Engineer: The target is a DUF4114 domain-containing protein from Bacillaceae: MGFGPDRSNPLMNNQVGKVIVPPGKRANFTFSADANWENAVCIYPEGSEALLIEKGNYRRSLSDFSTPENNTGINQSFIVSGWHKRGEPSGSLPWIQSALQERPNSGGHDLNFGFEDAGDGDYNDMHVTVDIVD

The starting minibinder is: QSESLRERLRRAAVALAALLSIALYIIENGYDDDDIRVNEENVLRYLRRYLRYFRYYRRRSGSDSPAFRRIDARAAEALRELERYFRERQ

This is the structural model for those sequences.
Amino acid sequence: MGFGPDRSNPLMNNQVGKVIVPPGKRANFTFSADANWENAVCIYPEGSEALLIEKGNYRRSLSDFSTPENNTGINQSFIVSGWHKRGEPSGSLPWIQSALQERPNSGGHDLNFGFEDAGDGDYNDMHVTVDIVD
Amino acid sequence: QSESLRERLRRAAVALAALLSIALYIIENGYDDDDIRVNEENVLRYLRRYLRYFRYYRRRSGSDSPAFRRIDARAAEALRELERYFRERQ
Repeated sequence: MGFGPDRSNPLMNNQVGKVIVPPGKRANFTFSADANWENAVCIYPEGSEALLIEKGNYRRSLSDFSTPENNTGINQSFIVSGWHKRGEPSGSLPWIQSALQERPNSGGHDLNFGFEDAGDGDYNDMHVTVDIVD
Repeated sequence: QSESLRERLRRAAVALAALLSIALYIIENGYDDDDIRVNEENVLRYLRRYLRYFRYYRRRSGSDSPAFRRIDARAAEALRELERYFRERQ
């Protein structure tokens, strides 16, 4: 089973954000990074290894992403995971899953996920906000 | 404890519903590797795979609902549109 940017890692399920998009709604994702090391966010359907969205601070985009309206009649469920390399962005170092801190309702957003690539504990190396809208 | 057919059906439906978001995004906004990691072969492969799982578990569980019929119709339509989208960009 392969998760992460190179699809070679297991997924630590207790370090992922979960986004539920009810019928008739859509999700607006924003991404930001404050890190010297290479960081990425990978988003999957819950229960699947299908890498849908990959964002990051090096050789990747941090642009916003919005889902179309959920017209399926059931909840859509996405898993948001953070990943990093311990070193300079150009290295061939292995990807490591980042620790998550979830800060609901912070900054006026529905969901806030902070990911940490080091032990400093500020959880701002990669940050994802999600708003569930009409 | 083994997972029931109904639980497998629910998980397949949830995965398929999320895949539909990406498929519809591509149809509406175009394909861009910087925003979407799933290339042509992968998005079609996953959509086909999860539609097959969904149909299989519906049949085996005997479950049917208006929501399940809607998901099936939307996934089949999205698959046809994506096949057209990628064919036209070759």

Analyst: Every structure and every gain or loss of binding here is computed rather than measured.

Engineer: Binder I36 grazes target L52, I53 and F65, while R74, in binder helix 3, rests on target N71. Does I36->T + R74->L make a better or a worse binder?

Analyst: A better one, by prediction, so this becomes the working design. Binder T36 stays peripheral, while L74 meets both N71 and T72 of the target. That broader packing may help, though neither substitution is isolated.

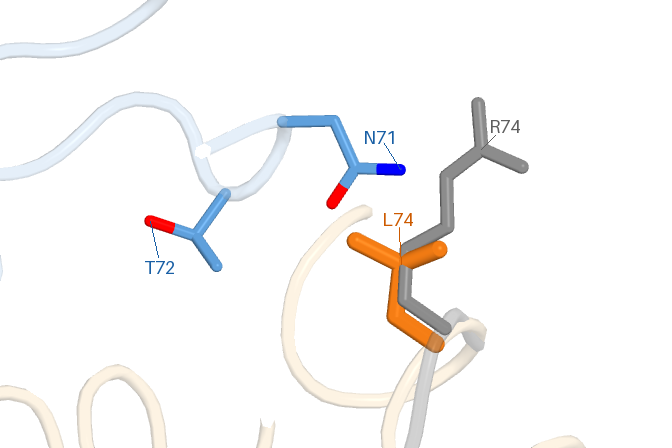
R74->L beside target N71 and T72, with the old side chain gray, the new one orange and target residues blue. Throughout, dashed lines are the polar contacts of just the one model drawn; only those that persist from model to model count as bonds in the text.

Engineer: In binder helix 1, A18 touches target P45, and I22 touches target P45, A50, L51 and L52. Is A18->Y + I22->W a gain-of-binding variant?

Analyst: No, predicted binding falls sharply. The pose shifts: Y18 reaches target P45, L51 and F78, while W22 moves to target F65 and P68. The rings are probably too bulky for the earlier fit.

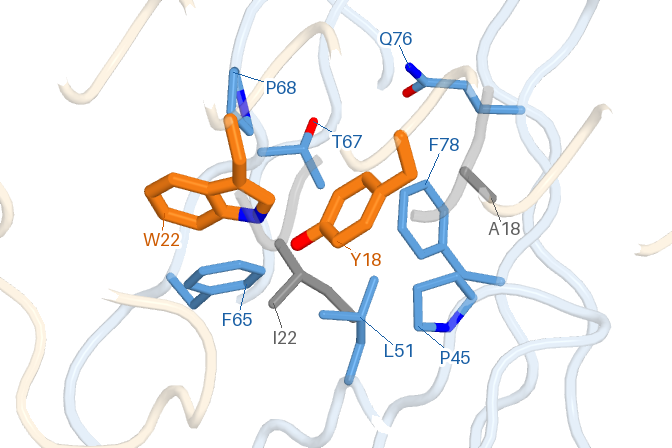
A18->Y + I22->W near target P45, L51, F65, P68 and F78.

Engineer: Binder loop residue D34 skims target S61, and L74 contacts target N71 and T72. What is expected of D34->N + L74->S?

Analyst: Binding is likely impaired relative to the working design. Binder N34 remains marginal, S74 has no stable contact, and R37 loses a hydrogen bond to the target's R59 backbone. Serine may be too short to replace leucine's packing.

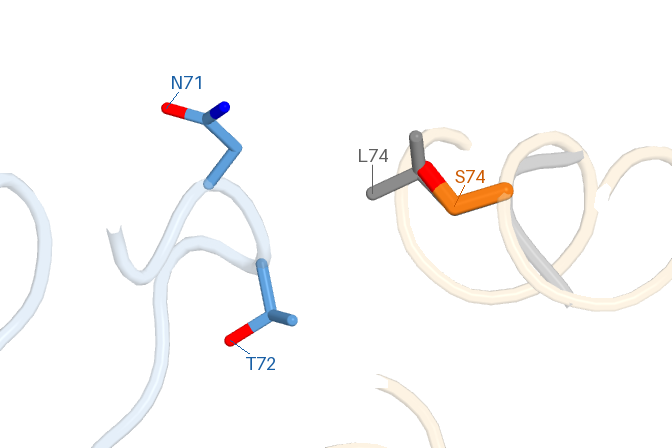
L74->S beside target N71 and T72.

Engineer: Binder Y25 lies against target F65 and P68, and R70 against target T72. Is my colleague right that Y25->W + R70->L binds more poorly?

Analyst: Yes, far more poorly in the prediction. No reliable pose emerges, so contacts cannot explain the loss.

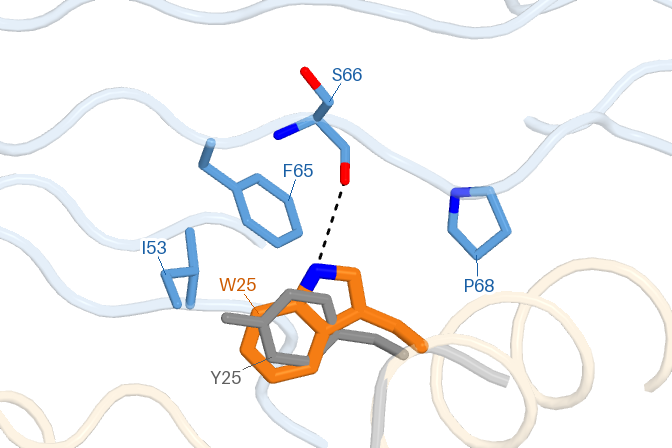
Y25->W near target F65 and P68.

Engineer: Binder A18 meets target P45, and I71 meets target T72 and I74. What does A18->E + I71->V do to binding?

Analyst: It greatly weakens predicted binding, and the binder's placement becomes uncertain. Burying a charged glutamate beside target P45 could be costly, though valine may contribute.

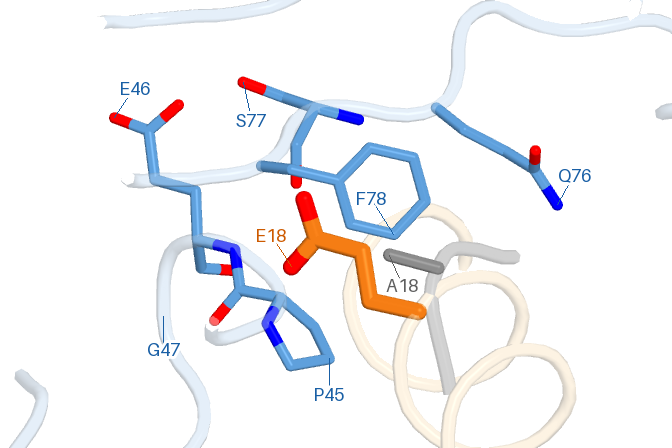
A18->E laid onto the earlier pose, near target P45, E46 and F78.

Engineer: Binder Y25 covers target F65 and P68, and L74 covers target N71 and T72. True or false: with Y25->V + L74->V, binding falls below the working design's.

Analyst: True, it is predicted to fall far below. Binder V25 keeps both partners, but V74 loses target T72, and binder R37 and Y46 also shed contacts. Valine offers less surface and suits helices poorly, which may matter at both sites.

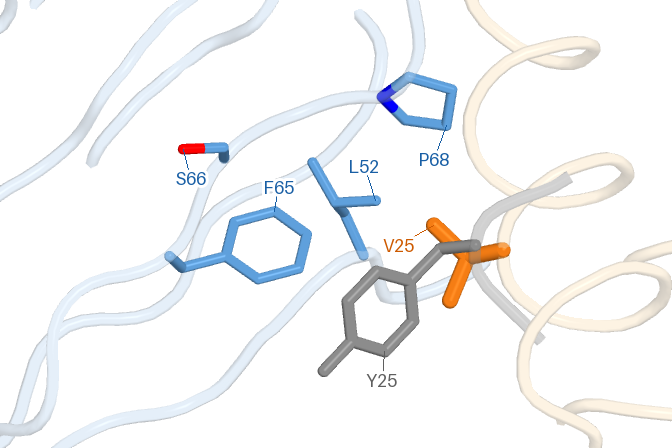
Y25->V beside target F65 and P68.

Engineer: Binder A18 sits on target P45, and D35 forms a salt bridge with target K55. Is the binder better or worse with A18->D + D35->E?

Analyst: Much worse, as modelled, with no dependable pose. Position 35 keeps its charge, so I suspect the new charge at 18, although a longer acid could also disturb the bridge.

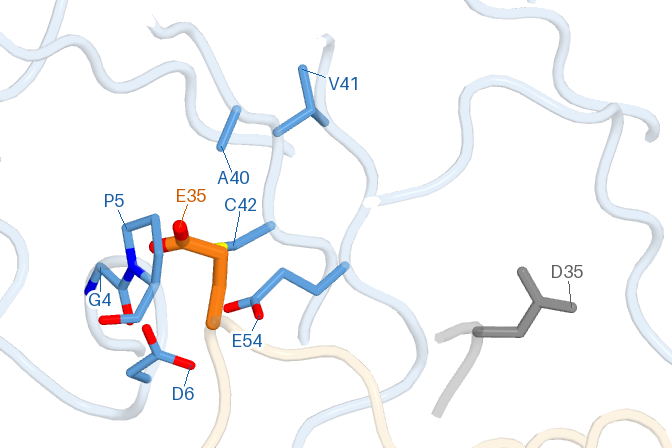
D35->E laid onto the earlier pose, near target D6 and E54.

Engineer: Binder I22 nestles among target P45, A50, L51 and L52, with Y25 on target F65 and P68. Does I22->E + Y25->V gain binding?

Analyst: No, it loses heavily in the prediction, and no clear arrangement remains. Putting a carboxylate against a hydrophobic patch while removing an aromatic ring plausibly undermines the packing.

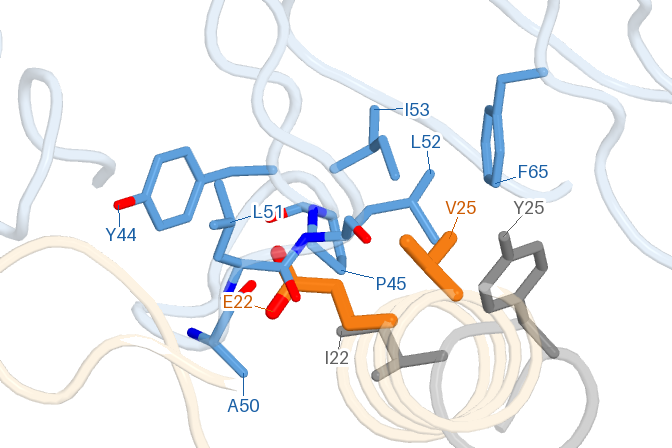
I22->E + Y25->V laid onto the earlier pose, near target P45, L52 and F65.

Engineer: Binder L19 touches target S48, and Y50, in helix 2, hydrogen-bonds to the target's G47 backbone. What should I expect from L19->D + Y50->S?

Analyst: Binding is expected to be severely impaired. The pose is unresolved, but aspartate might be unwelcome near the target loop carrying E46 and E49.

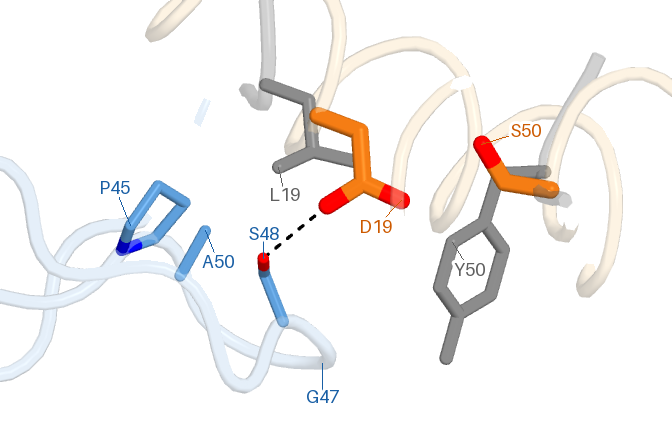
L19->D + Y50->S near target P45, G47 and S48.

Engineer: Binder L19 contacts target S48, while A67 only brushes target T72, G73 and I74. My colleague thinks L19->I + A67->Y binds more poorly. Do you agree?

Analyst: Yes, the computed loss is large, and there is no trustworthy pose to explain it. Tyrosine might crowd the target loop, or isoleucine's branching might unsettle helix 1.

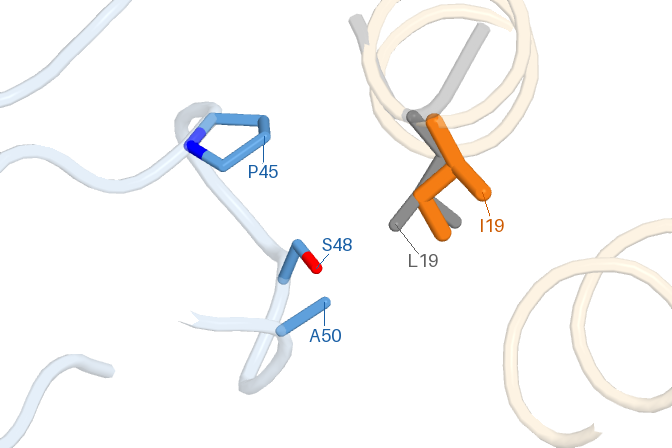
L19->I near target P45, S48 and A50.

Engineer: Binder S21 rests on target F78, and Y50 bonds to the target's G47 backbone. How does S21->A + Y50->Q affect binding?

Analyst: It strengthens predicted binding, and both substitutions join the working design. A21 still meets target F78, while Q50 only grazes target G47. Binder A15 picks up that glycine, and L19 leaves target S48. Alanine may suit both the helix and its nonpolar neighbour, and the lost hydrogen bond seems dispensable.

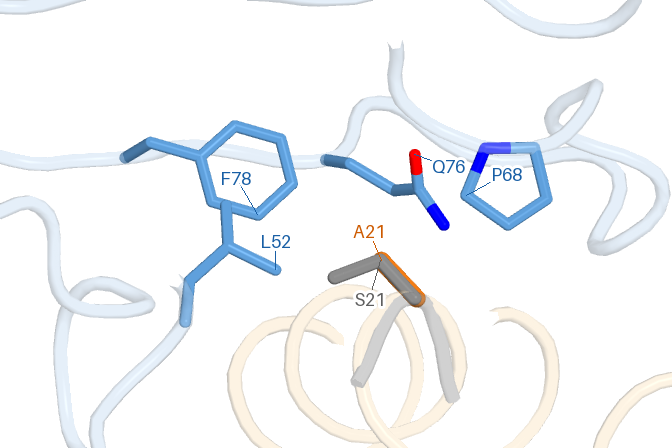
S21->A near target L52, P68, Q76 and F78.

Engineer: Binder A18 touches target P45, and D34 lightly meets target S61. True or false: A18->M + D34->E binds less well than the working design.

Analyst: True, much less well by prediction, with no convincing placement. Methionine is uncharged, so size alone may be a problem at 18, though the change at 34 cannot be excluded.

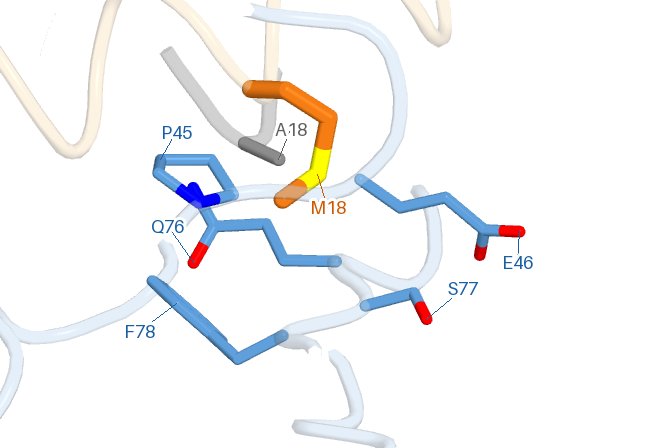
A18->M near target P45, Q76 and F78.

Engineer: Binder Y46, in helix 2, leans on target E49 and A50, and A67 skims target T72, G73 and I74. Does Y46->W + A67->T give a better or a worse binder?

Analyst: A far worse one, as computed. W46 contacts target S48 and A50, while T67 stays marginal. Binder A15 loses target G47, and R37 loses its packing against target E54. The larger ring may nudge the interface out of register.

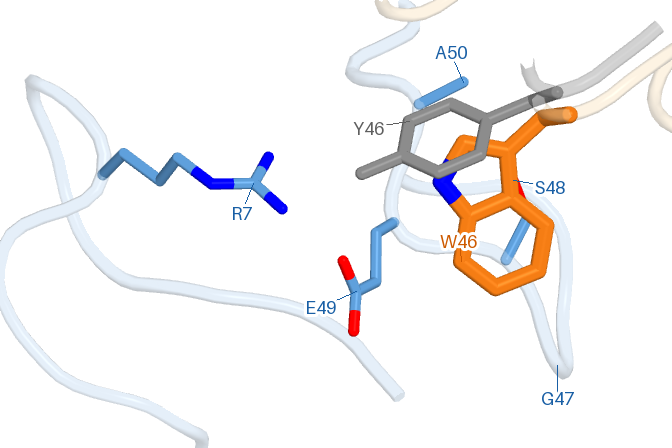
Y46->W near target S48, E49 and A50.

Engineer: Binder A17 tucks against target T72 and I74, with a backbone hydrogen bond to target Q76, and L74 meets target N71 and T72. Should A17->F + L74->D count as a gain?

Analyst: No, predicted binding drops steeply, leaving no credible pose. Phenylalanine may overfill a tight site, and aspartate probably cannot reproduce leucine's packing.

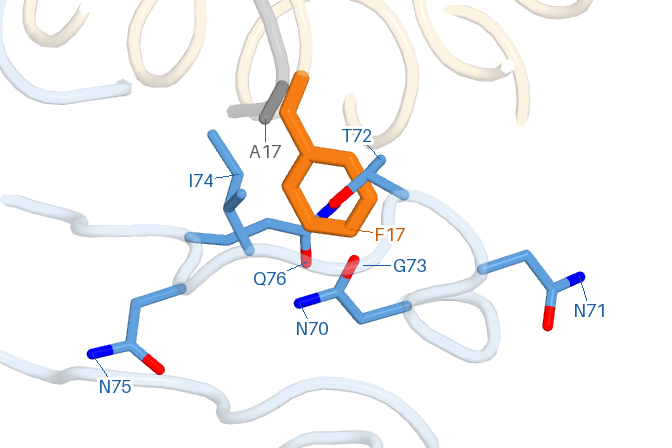
A17->F laid onto the earlier pose, near target T72, I74 and Q76.

Engineer: Binder A18 contacts target P45, and I71 contacts target T72 and I74. What is the expected outcome of A18->S + I71->L?

Analyst: Binding is expected to improve, and both substitutions enter the working design. S18 touches target P45 and Q76 and hydrogen-bonds to the target's S77 backbone. L71 keeps target T72, while binder F68 takes up target I74. Serine seems small enough to fit while adding a polar bond, but repacking of helix 3 may also contribute.

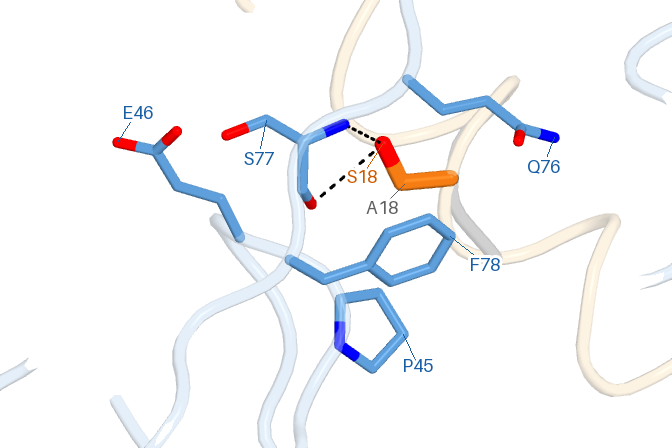
A18->S near target P45, Q76 and S77.

Engineer: Binder A17 sits against target T72 and I74 and bonds to target Q76, while F68 touches target I74. Does A17->I + F68->Y bind more poorly, as my colleague believes?

Analyst: Yes, far more poorly, as modelled. I17 touches all three target residues but lacks the backbone hydrogen bond. Y68 keeps target I74, and binder S18 loses target Q76. Isoleucine's bulk may push helix 1 away from the target strand.

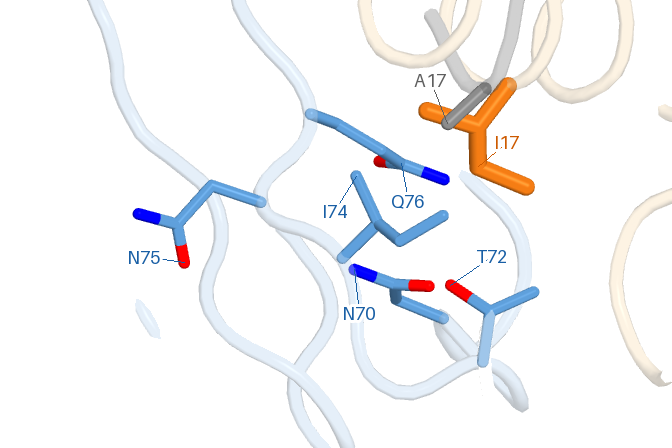
A17->I near target T72, I74 and Q76.

Engineer: Which design is best overall?

Analyst: The one carrying A18->S + S21->A + I36->T + Y50->Q + I71->L + R74->L, with a confidently modelled interface and far better predicted binding than the start: QSESLRERLRRAAVALASLLAIALYIIENGYDDDDTRVNEENVLRYLRRQLRYFRYYRRRSGSDSPAFRRLDALAAEALRELERYFRERQ

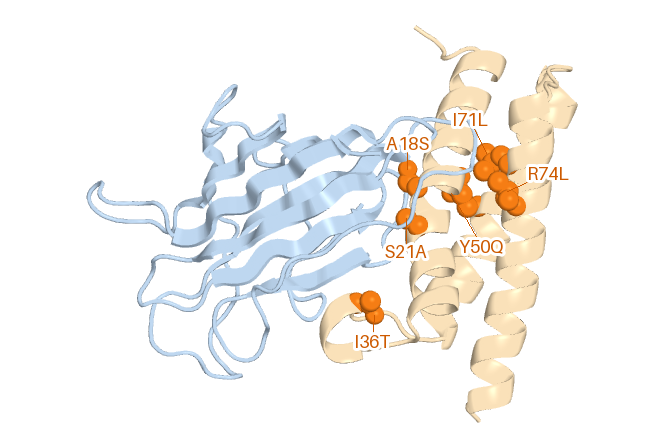
The final complex, with the target pale blue, the binder pale orange and the changed side chains as orange spheres.

Engineer: What does this target want from a binder?

Analyst: The predictions favor small side chains where helix 1 meets the target's Q76 to F78 strand: alanine at binder positions 17 and 21, and a hydrogen-bonding serine at 18. Beside them, they favor aliphatic I22 on target P45, A50 and L52, and aromatic Y25 on target F65 and P68.

In helix 3, they favor nonpolar F68, L71 and L74 against the target's N71 to I74 loop. The best design also keeps salt bridges from binder D35 and R37 to target K55 and E54, respectively, and binder Y46 on target E49 and A50.

They disfavor bulk at binder positions 17 and 18, acids at 18, 19 and 22, tryptophan at 22, 25 and 46, and shorter side chains at 25 and 74. Since every variant pairs two substitutions, each preference remains an inference.